# Mutating a minibinder against a DUF4251 protein

The target is a DUF4251 domain-containing protein from Mucilaginibacter.

Target sequence: MKSVKILLILLLGTSGVPVYAQSTKAEKAAALKFAILKSVDSIEYTFVTFQGGQTYHLQVTRDSLTSVLPFTGSSISGNGYVDQTANLNLRSLDFGYTVKALKKNGRQVTITLNDVDDINKITLEIYENGNATLIINSVRRSRMIYQGYLYPGRAN

Starting binder: MSAEEEIQRLHQLISEFIDKGDEKSLEKVKKKYEEIIEKYGDNSEVIDILAMKEPFFEIIENQ

The two are predicted to dock like this:
Amino acid sequence: MKSVKILLILLLGTSGVPVYAQSTKAEKAAALKFAILKSVDSIEYTFVTFQGGQTYHLQVTRDSLTSVLPFTGSSISGNGYVDQTANLNLRSLDFGYTVKALKKNGRQVTITLNDVDDINKITLEIYENGNATLIINSVRRSRMIYQGYLYPGRAN
Amino acid sequence: MSAEEEIQRLHQLISEFIDKGDEKSLEKVKKKYEEIIEKYGDNSEVIDILAMKEPFFEIIENQ
């Protein structure tokens, strides 16, 4: 029943009363919107951000979370000083994943990594148009906030 | 404008198309995508970024 409802949502998004050329574009826009939201609920997407002339990402699948993200803050550990050349390269194969509704049909995703000790929480705020905010709370590093875009599917 | 700034612009145009759902906004996405490919198609970093959006562009180009 749930998979039938998901298919019907896509069909309903494409089956509105059309003005011919405009209904085709509206159907594509609705399909992108549903693909974005479905990717969050089915846990298959990539967050992309840009900084300093380079691209960075965080990819989430049901089985894994991986990231290459810029980090220019400071470590709060005396042993673990992190300078401007150290990326936040995460790899997790065991994480919790919860989704809350936001206004305007957005999604707040909370991810807790069970196999990475220095990350307290990862939060994604995602909107239907693909705009997203990524917040990473670390035990040892300053909190990072990234502005970017969410795409259905995985990175290369 | 750098390749990364052009790709950021592409993202903004895609978000506008999702919001508006009209031909004018879709044409802006297609035009910017083609401009990026034409100008930066030999740049492996750009191609890798665009490949991350491949499922997304499949929806846009379908039909």

Structures and binding changes alike come from computer prediction, not laboratory measurement.

## Helix 1 and the target's N129 loop

The binder's S15 hydrogen-bonds to target N131 and the backbone of N129. What does S15N do?

It comes out behind the starting design in the prediction. The mutant cannot be placed reliably, so its contacts are unknown, but asparagine may be too large for a polar site that suits serine.

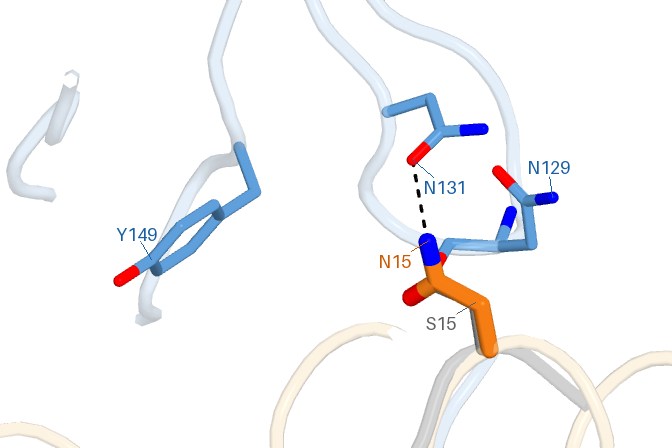
S15N near target N129, N131 and Y149, with the old side chain gray, the new one orange and target residues blue. Throughout, dashed lines are the polar contacts of just the one model drawn; the description keeps to bonds found in a majority of the models.

One turn along, binder D19 rests against target N129 and hydrogen-bonds to it. How does D19H fare?

The prediction puts it far behind, and the starting design remains the current lead. Again no dependable pose emerges. A bulkier, mostly neutral ring plausibly cannot replace the carboxylate as a partner for N129.

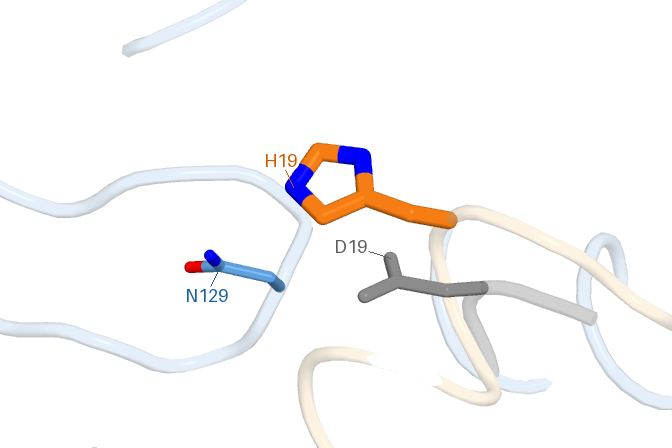
D19H beside target N129.

## Around the target's Y149, Y151 and T55

In helix 3, binder K53 lies against target Y151. What follows from K53M?

This step comes out ahead and becomes the current lead. Methionine keeps the Y151 contact, while binder I59 gains target K28 and binder E4 leaves target F50. The likely benefit is a flexible chain that meets the ring without partly burying a charge.

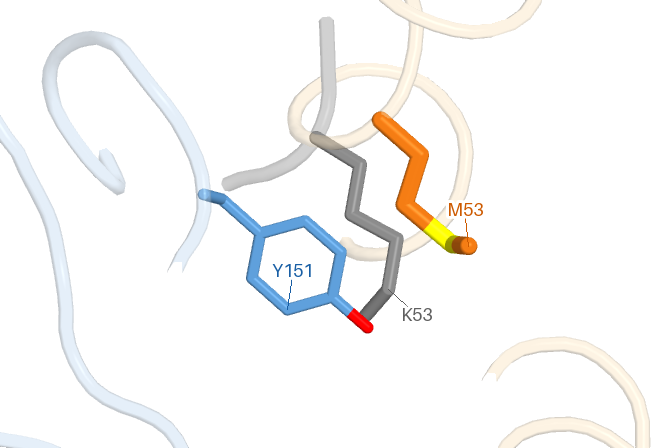
K53M beside target Y151.

Binder F56 sits among target L32, I36, Y151 and P152. Does adding a hydroxyl through F56Y matter?

The prediction is about level, so F56 stays. Tyrosine keeps those neighbours and hydrogen-bonds to the target's L150 backbone, but binder M52 loses target V48 and binder I59 loses K28. The gain and losses may cancel.

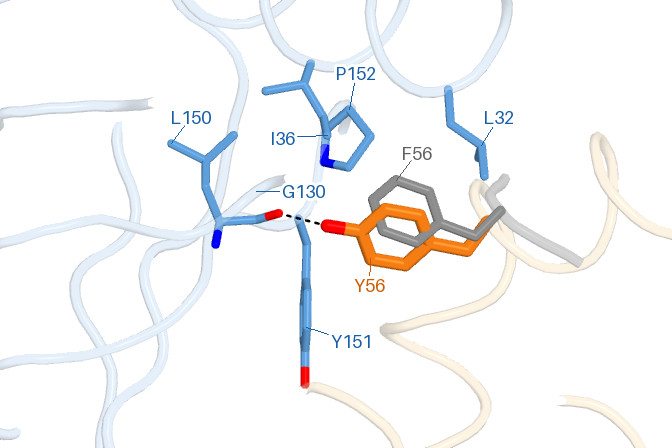
F56Y among target L32, I36, L150, Y151 and P152.

Binder E45 has no stable contact with the target. What happens when E45Q removes its charge?

The mutant roughly ties with the current lead and is not kept. Glutamine only grazes target Q54 and T55, suggesting that the charge matters little in this pose.

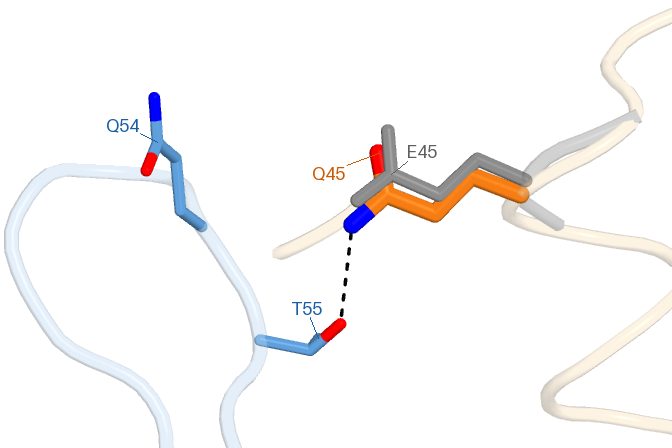
E45Q near target Q54 and T55, with the old binder laid onto the new pose.

Binder Q12 just brushes target Y149. Where does the more hydrophobic Q12M land?

It comes out about even, leaving the current lead in place. The pose shifts, yet methionine also only skims Y149, so this position probably lies at the interface's margin.

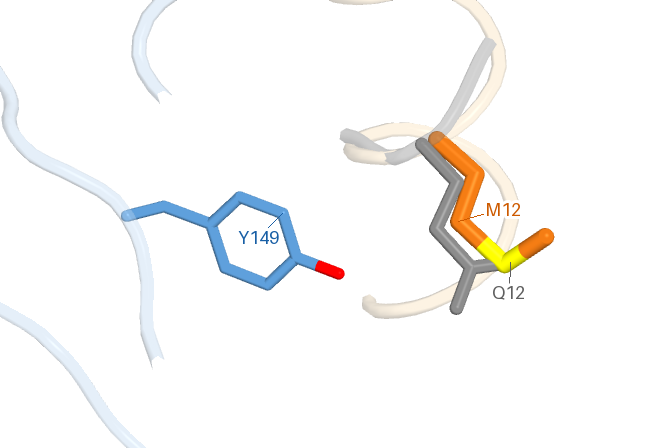
Q12M near target Y149.

Binder D48 makes no lasting target contact, while M52 touches target T46, V48 and A155. What do D48L and M52Y do together?

The pair comes out ahead in the prediction, and both mutations join the current lead. L48 meets target T55, and Y52 adds target Y151 to methionine's contacts. The binder also shifts: its A3, E4 and E45 reach target F50, while its Q8 leaves F50, E4 leaves G53 and I59 leaves K28. Broader nonpolar coverage of the target's strands probably helps, though neither mutation can be credited alone.

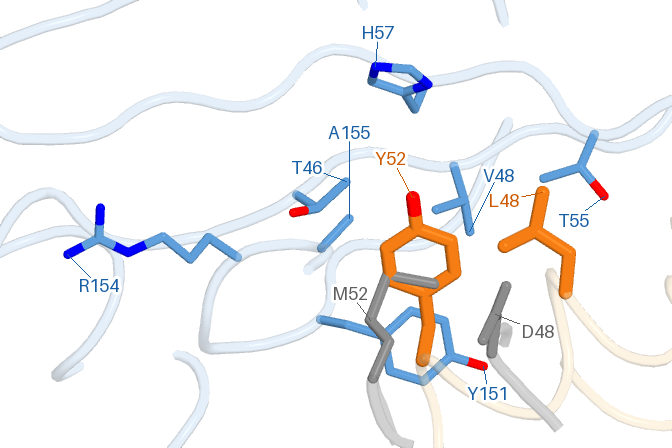
D48L and M52Y with target T46, V48, T55, Y151 and A155.

Binder H11 nestles against target Y149 and Y151, hydrogen-bonding to the latter. How does H11Y compare?

It falls far behind and is dropped. Tyrosine keeps the same partners and the hydrogen bond, and only the contact between binder E45 and target F50 disappears. The contacts do not explain so large a setback.

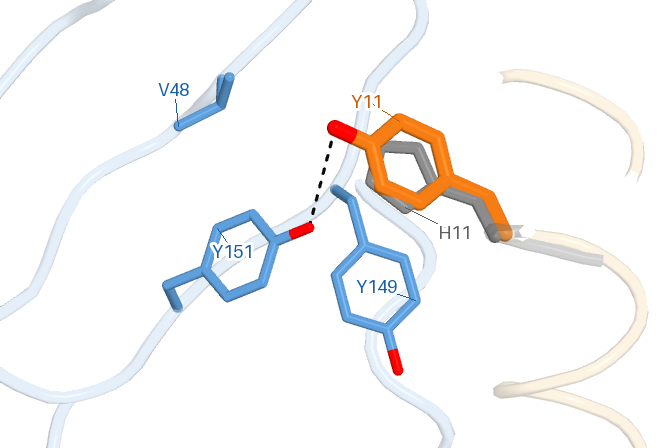
H11Y with target V48, Y149 and Y151.

## The target's turn between F50 and T55

Binder A3 touches target F50. Binder E45 now lies along target F50, G53 and Q54 and forms hydrogen bonds with T55. What comes of combining A3Y and E45S?

This design lands far behind, and neither mutation is kept. Y3 hydrogen-bonds to the target's G53 backbone, but S45 scarcely reaches T55. Farther away, binder S15 loses its bond to target N131, and binder D19 parts from target N129. That distant disruption may outweigh the new bonding, although the two mutations' effects cannot be separated.

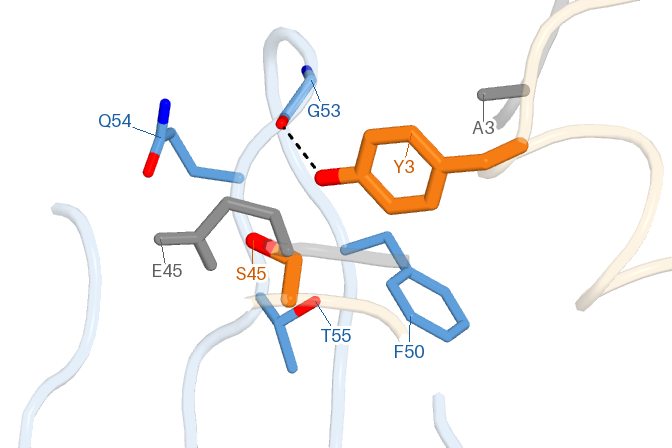
A3Y and E45S with target F50, G53, Q54 and T55.

What if binder E45, with those same contacts, is only shortened through E45D?

The prediction places it behind, so glutamate stays. Aspartate retains target Q54 and the T55 hydrogen bonds but misses F50 and G53. Its shorter reach seems to be the cost in this pose.

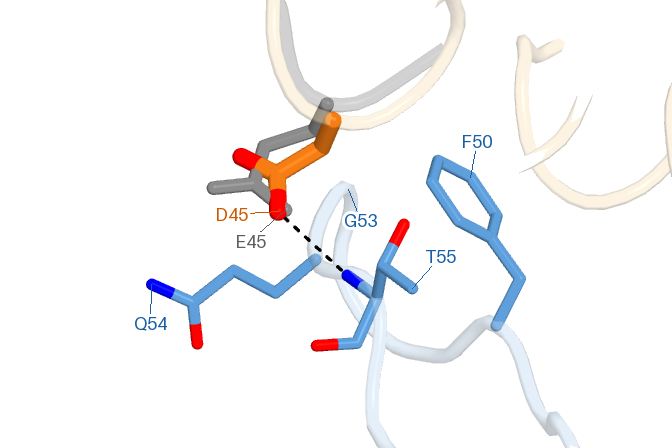
E45D with target F50, G53, Q54 and T55.

## The target's helix and C-terminal tail

Binder F56 now touches target Y149 as well as L32, I36, Y151 and P152. How does F56Y do in this setting?

Here it comes out behind and is discarded. Tyrosine again bonds to the target's L150 backbone but gives up Y149. Binder Y52 gains target T55, while binder I49 loses it and binder A3 loses target F50. The hydrogen bond apparently does not repay the rearranged packing.

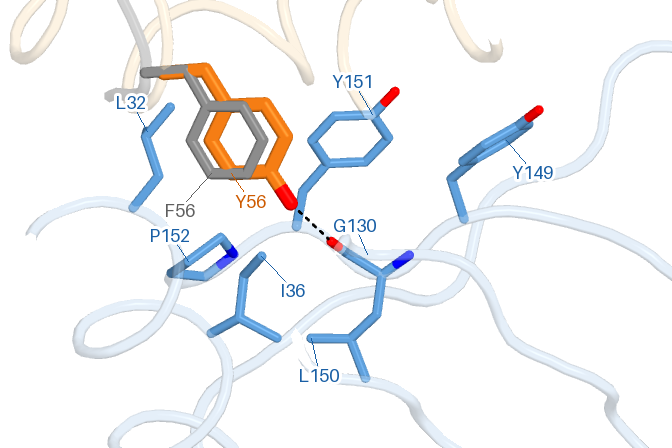
F56Y among target L32, I36, Y149, L150, Y151 and P152.

Binder F17 spans K25, A29 and L32 on the target's helix. What is the effect of F17L?

It trails the current lead in the prediction. Of those partners, leucine keeps only L32. Being hydrophobic seems insufficient here, as the larger ring can cover successive helical turns.

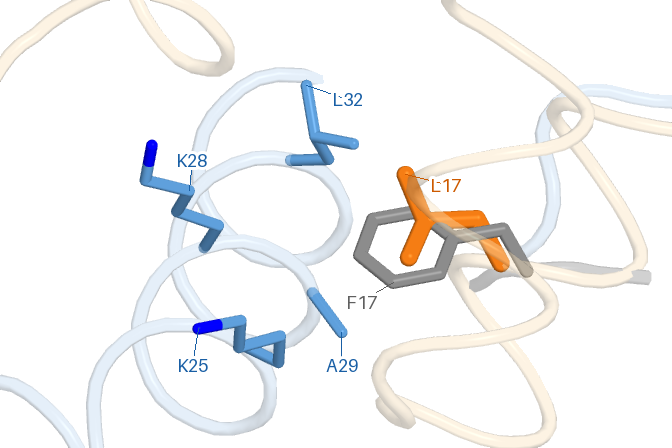
F17L against target K25, K28, A29 and L32.

Binder P55 makes only glancing contact with target P152. How does P55I turn out?

It moves ahead and becomes the current lead. Isoleucine leans on target R154, binder I60 gains packing against target K28, and binder Q63 reaches target A31, though binder E45 leaves target F50. The added packing may help, and replacing proline may also steady helix 3 by restoring a backbone hydrogen-bond donor.

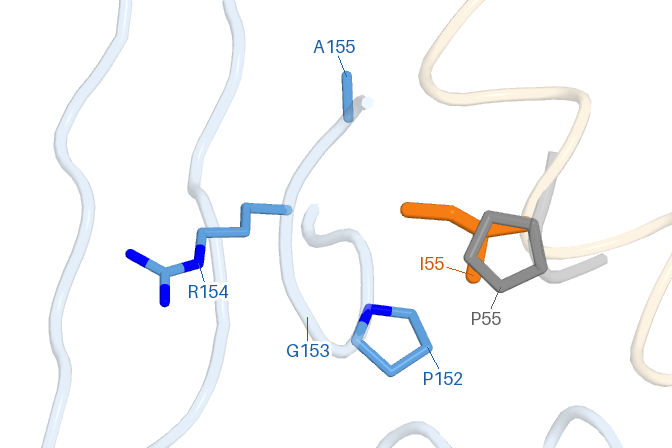
P55I beside target P152, G153, R154 and A155.

## The target's loops and neighbouring strands

Binder E4 touches target F50, and binder F56 still contacts target L32, I36, Y149, Y151 and P152. What results from E4D with F56Y?

The prediction barely moves, and neither mutation is carried forward. D4 keeps F50, adds target Q51 and G52, and hydrogen-bonds to the G52 and G53 backbones. Y56 again trades target Y149 for the L150 bond, and binder I14 also loses Y149. Added hydrogen bonds may merely offset lost packing, but this step isolates neither mutation.

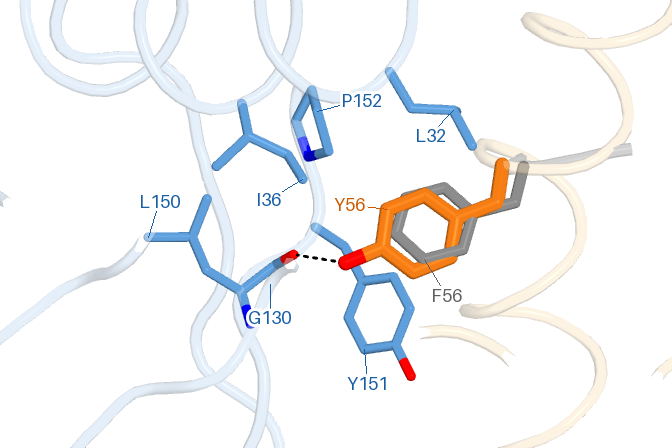
F56Y among target L32, I36, L150, Y151 and P152, with the old binder laid onto the new pose.

Binder S15 still hydrogen-bonds to target N129 and N131. What does S15W bring?

The mutant comes out far behind, so serine stays. Tryptophan touches target N129, N131 and Y149 but forms none of serine's hydrogen bonds. Binder D19 also loses N129, and binder I14 loses Y149. Together with S15N, this suggests a site that needs a side chain both small and polar.

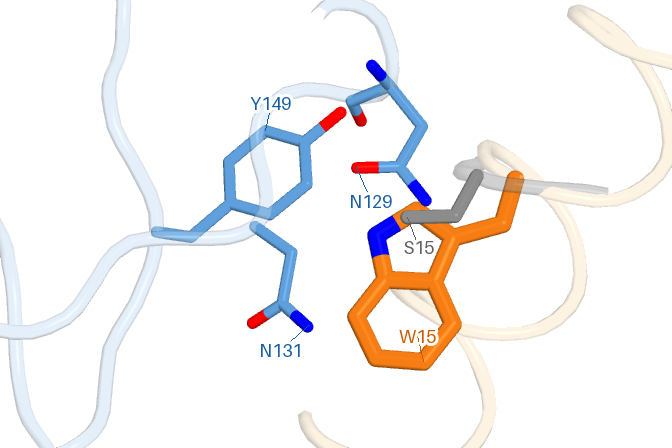
S15W with target N129, N131 and Y149.

Binder E45 now touches target G53 and Q54 and bonds to T55, without reaching F50. How does E45D fare on this lead?

It runs about level and is not adopted. Aspartate keeps Q54 and the hydrogen bonds, exchanging G53 for packing against T55. Shortening may cost less than before because glutamate no longer has an F50 contact to lose.

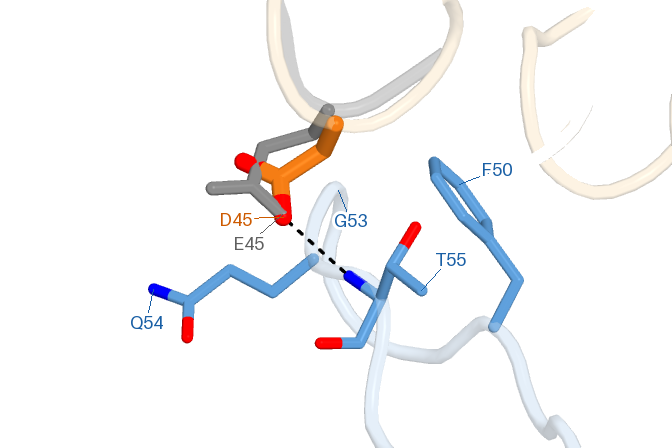
E45D near target F50, G53, Q54 and T55.

## The whole interface

The best design carries D48L, M52Y, K53M and P55I, all in helix 3. It comes out far ahead of the start in the prediction, with a confidently modelled interface.

Final binder: MSAEEEIQRLHQLISEFIDKGDEKSLEKVKKKYEEIIEKYGDNSEVILILAYMEIFFEIIENQ

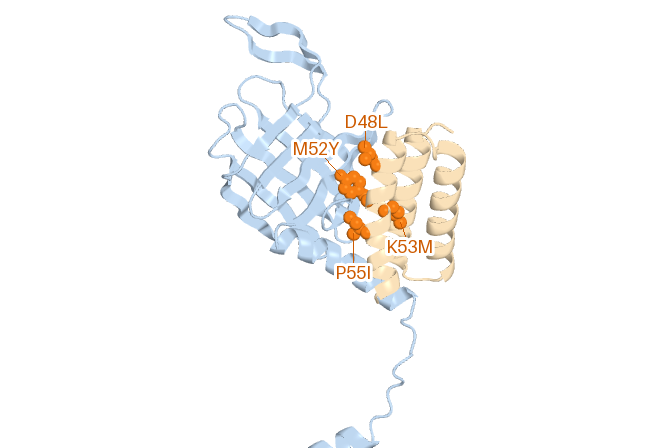
The final complex, with the target pale blue, the binder pale orange and side chains that differ from the start as orange spheres.

On the binder's helix 1, the predictions favor a small hydroxyl at 15 and aspartate at 19 facing the target's N129 region, histidine at 11 against target Y149 and Y151, and phenylalanine at 17 across the target's helix. Binder I7, I14 and I18 add nonpolar contacts, though no step tests them.

On helix 3, they favor largely hydrophobic side chains: the L48 and Y52 pair over the target's strands, methionine at 53, isoleucine at 55 beside target R154, and phenylalanine at 56 between target L32 and Y151. Binder position 45 hydrogen-bonds to target T55, with glutamate matching or beating aspartate.

The predictions argue against enlarging binder positions 11, 15 or 19, shrinking 17, or combining A3Y with E45S. Extra hydrogen bonds are no guarantee of better predicted binding: tyrosine at 56 bonds to the target every time, yet never comes out ahead.